The target was an N-acetyltransferase from Cytophagia, possibly a single domain of a larger protein. Its binding site lay mainly on two loops, one bearing F32 and K34 and the other running from S136 to A144, with V146 on an adjoining strand.

Target sequence: MNIIVARTSEHYLEAVELFKEYATSLGIDLQFQKFDNELQILPTMYGPPVGELWLLEEDDSFVGCAALRKLDESICELKRMYIRPTYRGKRWGRELMDVALQTAQSLGYHTMRLDSLQRLEAAVKLYTSYGFQPISPYNFNPEADVVYFEKNLHS

Starting design, a 68-residue minibinder: SLLDKLPSAEEFLNEYFGGDPIYKPVLFEGFEKLEKRVKSGEIKTSEELFEEERKIYNEALKKYREQQ

Predicted complex (target, then binder):
């Protein structure tokens, strides 16, 4: 397994396919049109100097992703955390989390936020195991079981 | 301010419904009413605001299912 930093047009196309797969798995099919619009802005939103996008590579394919974006001068957001079901249980979510936290610190952010869904029990356990704490909502989310977390990056 | 967290109906349409004009009547009416409720002080917290946005989102979804 390799973690690839997204840089090429092909990387961003593969990331969008994983975003669509994740949305479909959650029953959120109306967001497909959103992903087509997002492709043009991915390198800016999830790229230097304010963010990053990672792809998990295994078996000559991309099987997972995570992304980091700016919310504020001192606050970043972890987005698009997804691993295909057949590649779960290998602790690769921890590998993505470690890279995201290290990158956020090196970019100078003081706080990392994320939203998740309560029904995504493995993801919620991962975030709490990394010391993320529940917080009040900081954005709109259509899912009623949405939960919000943040972690201080400097102790 | 709470108003700064409220998107325009056009932004919400583009973000969550792909800009599809079939949703404009529900979204524009819903966000117009919601903006007035925020300005009047009826809606006081971000949690209340996001919950009202979710109601508008679900109303538009219901209309989408009826138009398919």
């Amino acid at each position: 397994m390799n973690i690839i930093v997204a840089r090429t047009s092909e990387h961003y196309l593969e990331a969008v396919e994983l975003f669509k797969e994740y949305a479909t798995s959650l029953g959120i099919d109306l967001q497909f049109q959103k992903f087509d619009n997002e492709l043009q802005i991915l390198p800016t939103m999830y790229g230097p100097p304010v963010g990053e996008l990672w792809l998990l590579e295994e078996d000559d394919s991309f099987v997972g992703c995570a992304a980091l974006r700016k919310l504020d001068e001192s606050i970043c957001e972890l987005k698009r955390m997804y691993i295909r079901p057949t590649y779960r249980g290998k602790r690769w979510g921890r590998e993505l989390m470690d890279v995201a936290l290290q990158t956020a610190q090196s970019l100078g952010y003081h706080t990392m936020r994320l939203d998740s869904l309560q029904r995504l029990e493995a993801a919620v356990k991962l975030y709490t195991s990394y010391g993320f704490q529940p917080i009040s909502p900081y954005n709109f989310n259509p899912e009623a079981d949405v939960v919000y977390f943040e972690k201080n990056l400097h102790s | 301010s709470l108003l700064d967290k409220l998107p325009s109906a056009e932004e919400f349409l583009n973000e969550y419904f792909g800009g599809d004009p079939i949703y404009k009547p529900v979204l524009f009416e819903g966000f117009e009413k919601l903006e007035k409720r925020v300005k009047s002080g009826e809606i006081k917290t971000s949690e209340e605001l996001f919950e009202e946005e979710r109601k508008i989102y679900n109303e538009a979804l219901k209309k989408y299912r009826e138009q398919q």

All structures and binding outcomes described here came from computation, and none was measured.

The starting design met the target mostly through its first and third helices. Binder residues F12, Y16, F50, E53 and Y57 gathered around the target's F140, while binder R54 hydrogen-bonded to the backbone of target N141. At the other loop, binder F17 and L61 touched target L30, and binder E15 formed a salt bridge with target K34. Each variant was compared with its parent, the best design up to that point.

## Variant 1: E53M

The replacement E53M, in the binder's third helix, was predicted to be advantageous. Both the glutamate and the methionine lay against the target's F140, so the partner stayed the same while the chemistry changed. A flexible, nonpolar side chain probably suited the phenyl ring better than a carboxylate, which is costly to shield from water. This variant became the parent.

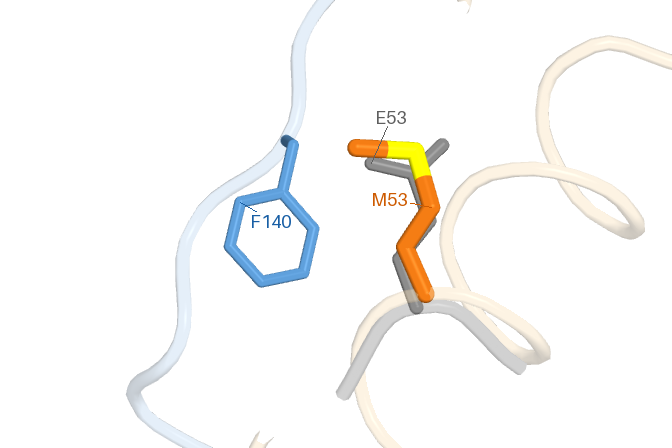
E53M beside target F140, with the old side chain in gray, the new one in orange and target residues in blue. Only one of the repeated predictions is pictured each time, with dashes for its possible hydrogen bonds; some don't hold up in repeat predictions, and the text doesn't count them.

## Variant 2: Y16N

In the first helix, Y16N was predicted to be tolerated, with no real gain or loss. The tyrosine had rested on target F140 and P142, whereas asparagine reached only F140. The binder also shifted, bringing its F17, Y23 and L61 against target F32 and breaking the salt bridge from its E15 to K34. These changes may have offset one another. The parent was kept.

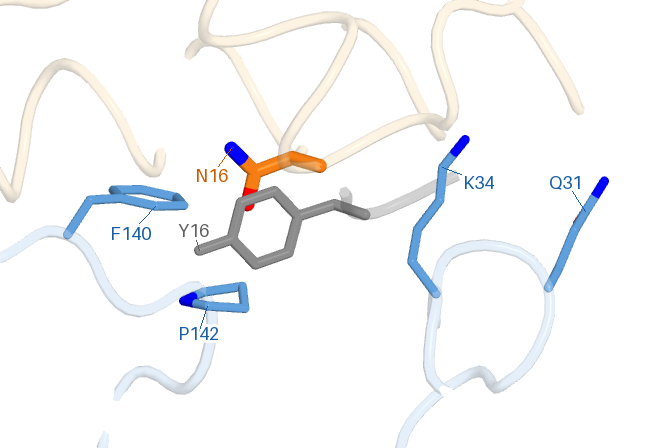
Y16N with target Q31, K34, F140 and P142.

## Variant 3: F17L/M53L

Together, F17L/M53L were predicted to be advantageous. In the loop after the first helix, F17 had only grazed target L30, but leucine settled against target F32. At position 53, leucine retained the contact with F140. The binder moved as well: its S46 gained a hydrogen bond to the backbone of target P137, its E47 met target S136, and its E15 lost the salt bridge to K34.

A better nonpolar fit across both target loops was a plausible explanation, although the benefit could not be assigned to either replacement alone. Both were carried forward in the new parent.

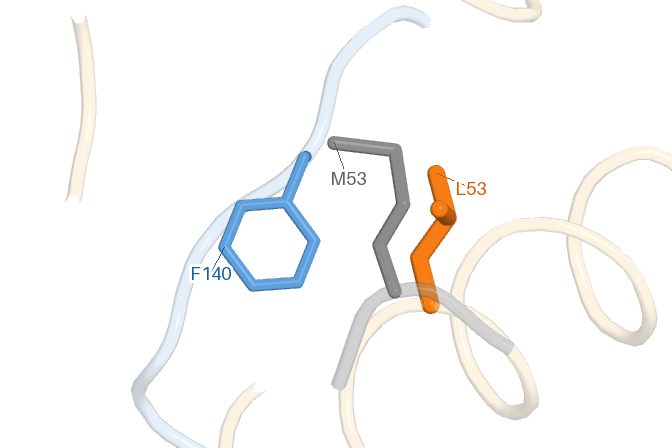
M53L, one of the paired replacements, beside target F140.

## Variant 4: L17A

Shortening the loop leucine with L17A was predicted to be damaging. Alanine still touched target F32, but its methyl group presumably covered less of the ring. New contacts formed elsewhere, a hydrogen bond from binder Y57 to target Q33 and packing of binder Y64 against Q31 and F32, while binder E47 drew away from S136. The added contacts evidently did not compensate, and L17 was retained.

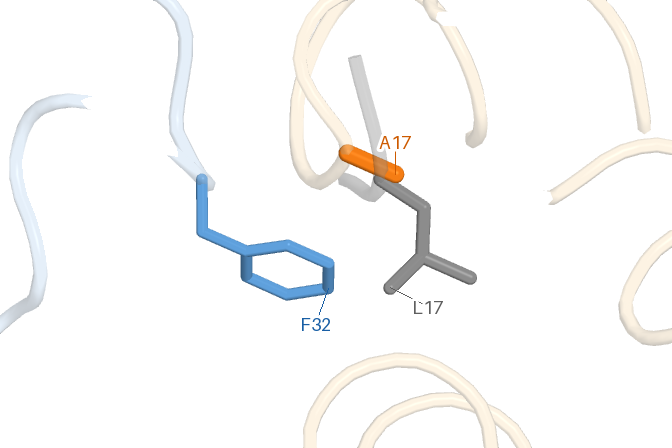
L17A next to target F32.

## Variant 5: G18L

At the neighboring loop position, G18L was predicted to be damaging. Glycine had been in marginal contact with target F32 and K34, and leucine instead leaned on Q33. The contacts did not explain the decline, though a branched, nonpolar side chain may have been a poor match for this polar neighbor. The parent stood.

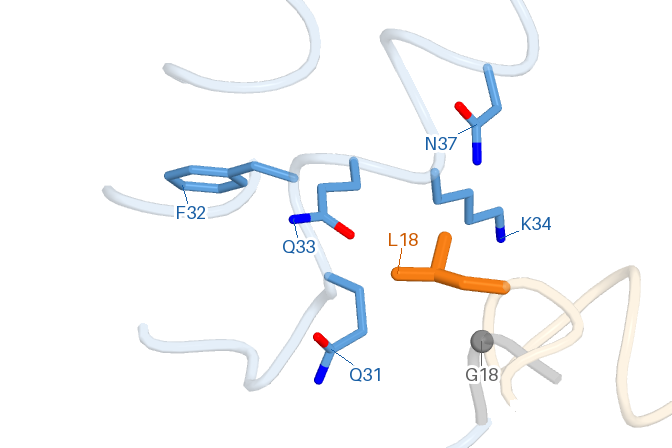
G18L with target Q31, F32, Q33, K34 and N37.

## Variant 6: L61F

The prediction for L61F, in the third helix, was that it would be severely damaging. Leucine had fitted against target F32, whereas phenylalanine contacted L30 instead. Both side chains are hydrophobic, so shape was the likely cause: the larger, rigid ring may not have fitted the space beside F32. The replacement was discarded.

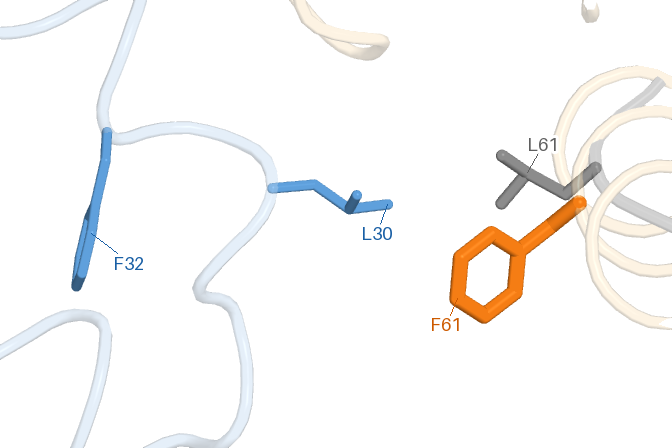
L61F with target L30 and F32.

## Variant 7: Y16Q

Y16Q left predicted binding essentially unchanged. In the current parent, the tyrosine both lay against target F140 and hydrogen-bonded to its backbone. Glutamine kept the packing without the bond. As with asparagine, a neutral polar residue was tolerated, suggesting that neither the ring nor its hydrogen bond was essential. The parent remained in place.

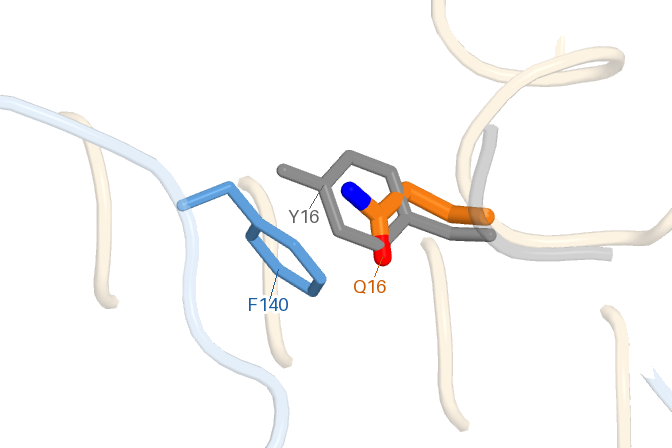
Y16Q beside target F140.

## Variant 8: Y16R

Arginine at the same position, Y16R, was predicted to be strongly damaging. It preserved the hydrogen bond to the F140 backbone, packed against target N141 rather than F140, and formed a salt bridge with target D115, but it also approached the like charge of target K79.

The whole binder shifted. Its N14, E15 and G19 found new partners in target I41, R69 and N37, respectively, while its S46 and E47 lost their hydrogen bonds to P137 and S136. Charge repulsion and the displacement of the third helix probably outweighed the new interactions. Y16 was kept.

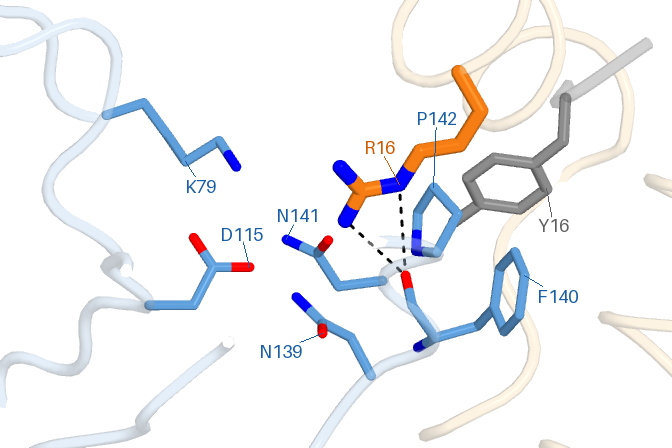
Y16R with target K79, D115 and the stretch from N139 to P142.

## Variant 9: K5L

Near the binder's amino terminus, K5L was predicted to be advantageous. The lysine, in a loop, had scarcely reached target P137, while leucine lay against target Y138. The gain probably came from covering more of this aromatic side chain with a nonpolar partner. The variant became the new parent.

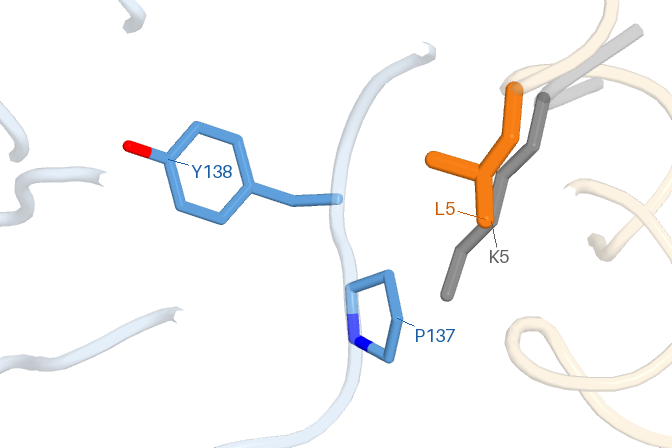
K5L with target P137 and Y138.

## Variant 10: G18E/R54K

The combination G18E/R54K was predicted to be severely damaging. No reliable binding arrangement emerged, so the new contacts could not be described. In the parent, G18 had only skirted target F32 and K34, while R54, in the third helix, had hydrogen-bonded to the backbone of target N141 and P142 and rested on A144.

Lysine keeps the positive charge but lacks arginine's broad array of hydrogen bond donors, which may have mattered. The glutamate could also have been responsible, since neither replacement was tested alone. Both were dropped.

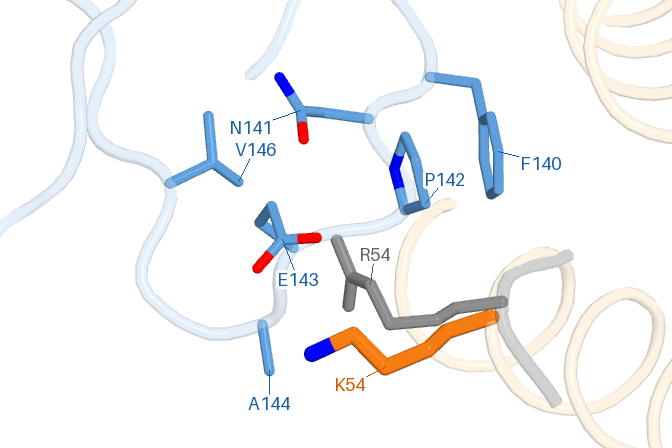
R54K, from the variant laid onto its parent's pose, with target F140 to A144 and V146.

## Variant 11: G18M

G18M was predicted to be tolerated, without improving on the parent. Methionine merely brushed target Q31, in place of glycine's faint contacts with F32 and K34, and binder R54 gained packing against target P142 and E143. Unlike leucine, the unbranched side chain may have been able to stay largely clear of the target. Glycine was retained.

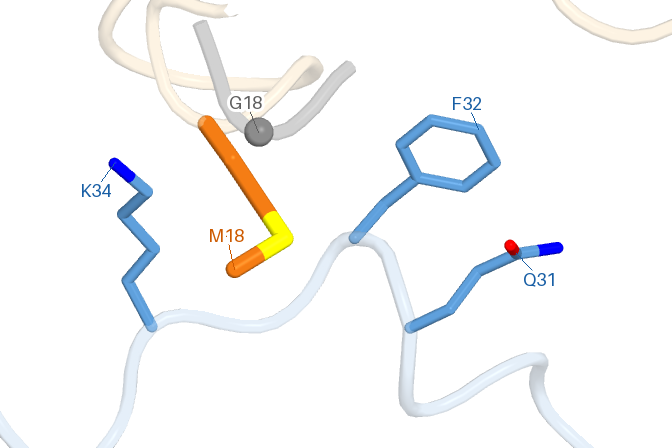
G18M with target Q31, F32 and K34.

## Variant 12: Y16F/E47L

The pair Y16F/E47L was neutral in the predictions. Phenylalanine preserved the packing on target F140 and P142 but had no hydroxyl to bond to the F140 backbone. In the third helix, leucine stayed against target P137 while giving up the glutamate's hydrogen bond and packing with S136. Either these polar interactions contributed little, or the more hydrophobic surface made up for them. The parent was unchanged.

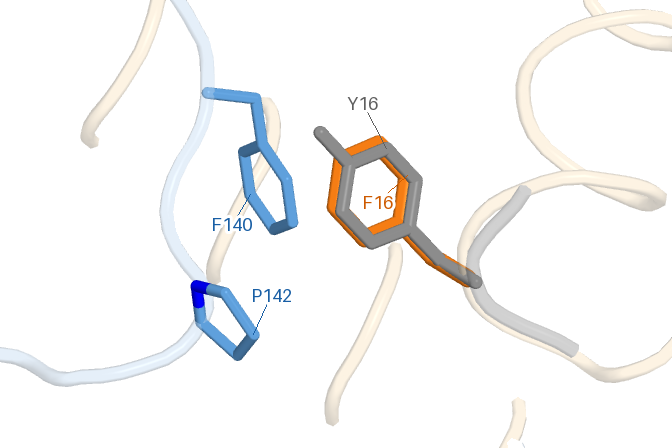
Y16F, one of the paired replacements, with target F140 and P142.

## Variant 13: F50D

F50D, also in the third helix, was predicted to be highly damaging. The phenylalanine had spanned target P137, Y138, N139 and F140, whereas aspartate reached only P137. The replacement probably removed the center of the nonpolar interface and left a charge in poorly hydrated surroundings. F50 stayed.

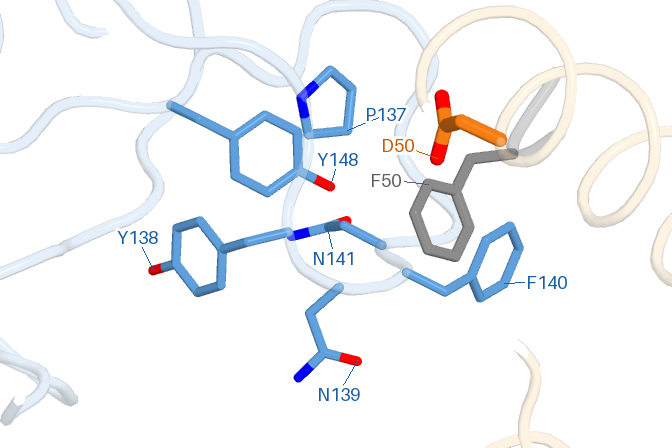
F50D with target P137 to N141 and Y148.

## Variant 14: G18N

With G18N, predicted binding stayed about the same. Like glycine, asparagine made only glancing contacts, in this case along target Q31 to K34. The tolerance of both asparagine and methionine suggested that position 18 lay at the rim of the interface and did not strictly require glycine. The replacement was not adopted.

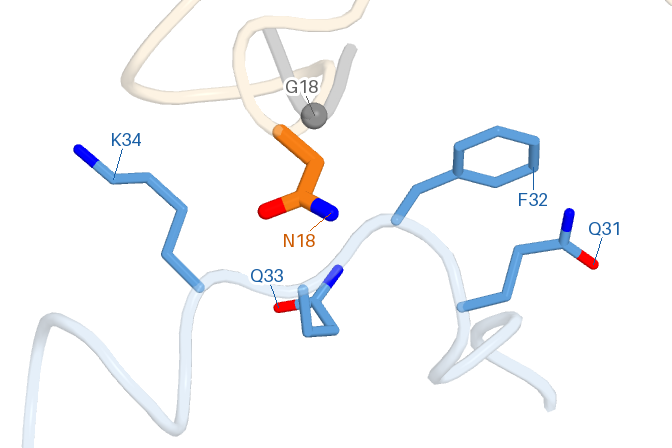
G18N alongside target Q31, F32, Q33 and K34.

## Variant 15: R54I

On its own, R54I was predicted to be severely damaging. Isoleucine packed against target F140 and P142 but could not reproduce arginine's hydrogen bonds to the N141 and P142 backbone, and the contact with A144 disappeared. Binder Y16 also lost its bond to F140. This part of the loop appeared to need a long hydrogen bond donor, for which nonpolar packing was no substitute. R54 was kept.

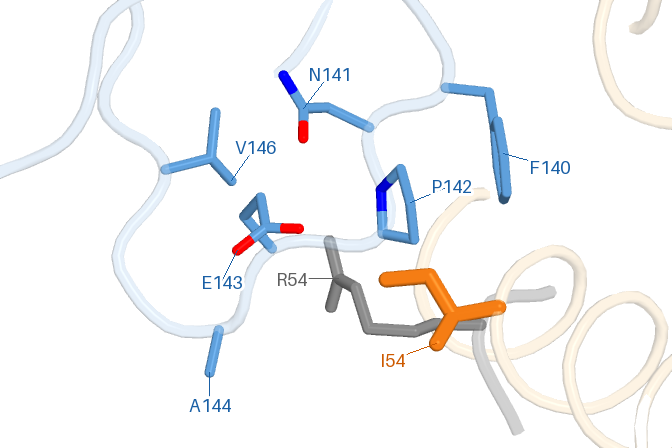
R54I with target F140 to A144 and V146.

## Variant 16: L17Y

Enlarging the loop leucine with L17Y was predicted to be damaging. Tyrosine left target F32 and only grazed K34. Binder Y23, in the second helix, also parted from F32, and binder Y16 lost its hydrogen bond to F140, although R54 gained packing on target P142 and E143. Taken with L17A, this suggested that position 17 suited a medium-sized aliphatic side chain. The parent was retained.

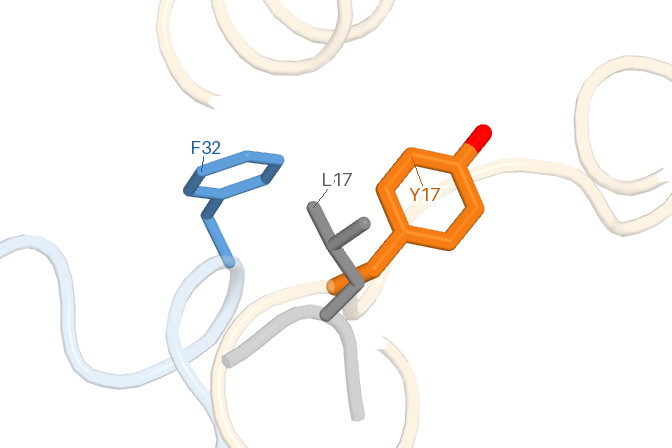
L17Y near target F32.

## The final design

The best design was variant 9, which differed from the start by K5L/F17L/E53L. It was predicted to bind far better than the starting design, and its interface was modelled with confidence.

Final sequence: SLLDLLPSAEEFLNEYLGGDPIYKPVLFEGFEKLEKRVKSGEIKTSEELFEELRKIYNEALKKYREQQ

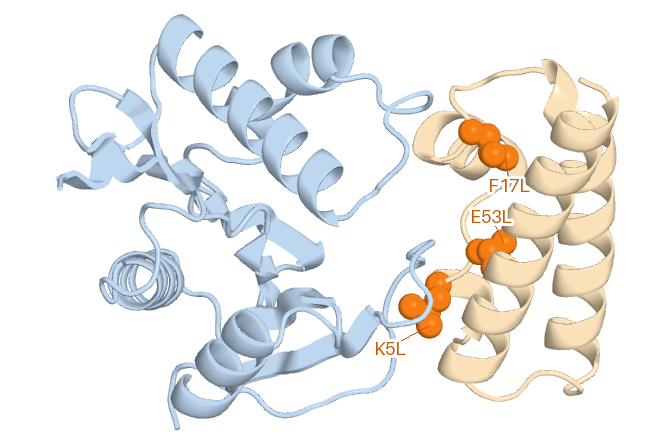
The final complex, with the target in pale blue, the binder in pale orange and the side chains that differ from the start as orange spheres.

## What the target wanted from a binder

The predictions favored nonpolar coverage of the target's aromatic loop residues. Binder F50 lay along P137 to F140, with F12, Y16, L53 and Y57 completing the enclosure of F140, and position 53 did better uncharged and hydrophobic. Leucine at binder position 5 covered Y138. Leucines at 17 and 61, joined by Y23, fitted against F32.

The polar contact most clearly favored was that of binder R54 with the backbone of target N141 and P142. Binder S46 and E47 added hydrogen bonds near S136 and P137, although those of E47 and Y16 could be given up together. Position 16 accepted neutral residues of varied size, and position 18 accepted glycine, methionine or asparagine.

The predictions argued against aspartate at binder position 50, isoleucine at 54, arginine at 16, leucine at 18, alanine at 17 and the G18E/R54K pair. They also disfavored aromatic rings in place of the leucines facing target F32, where fit appeared to matter more than bulk.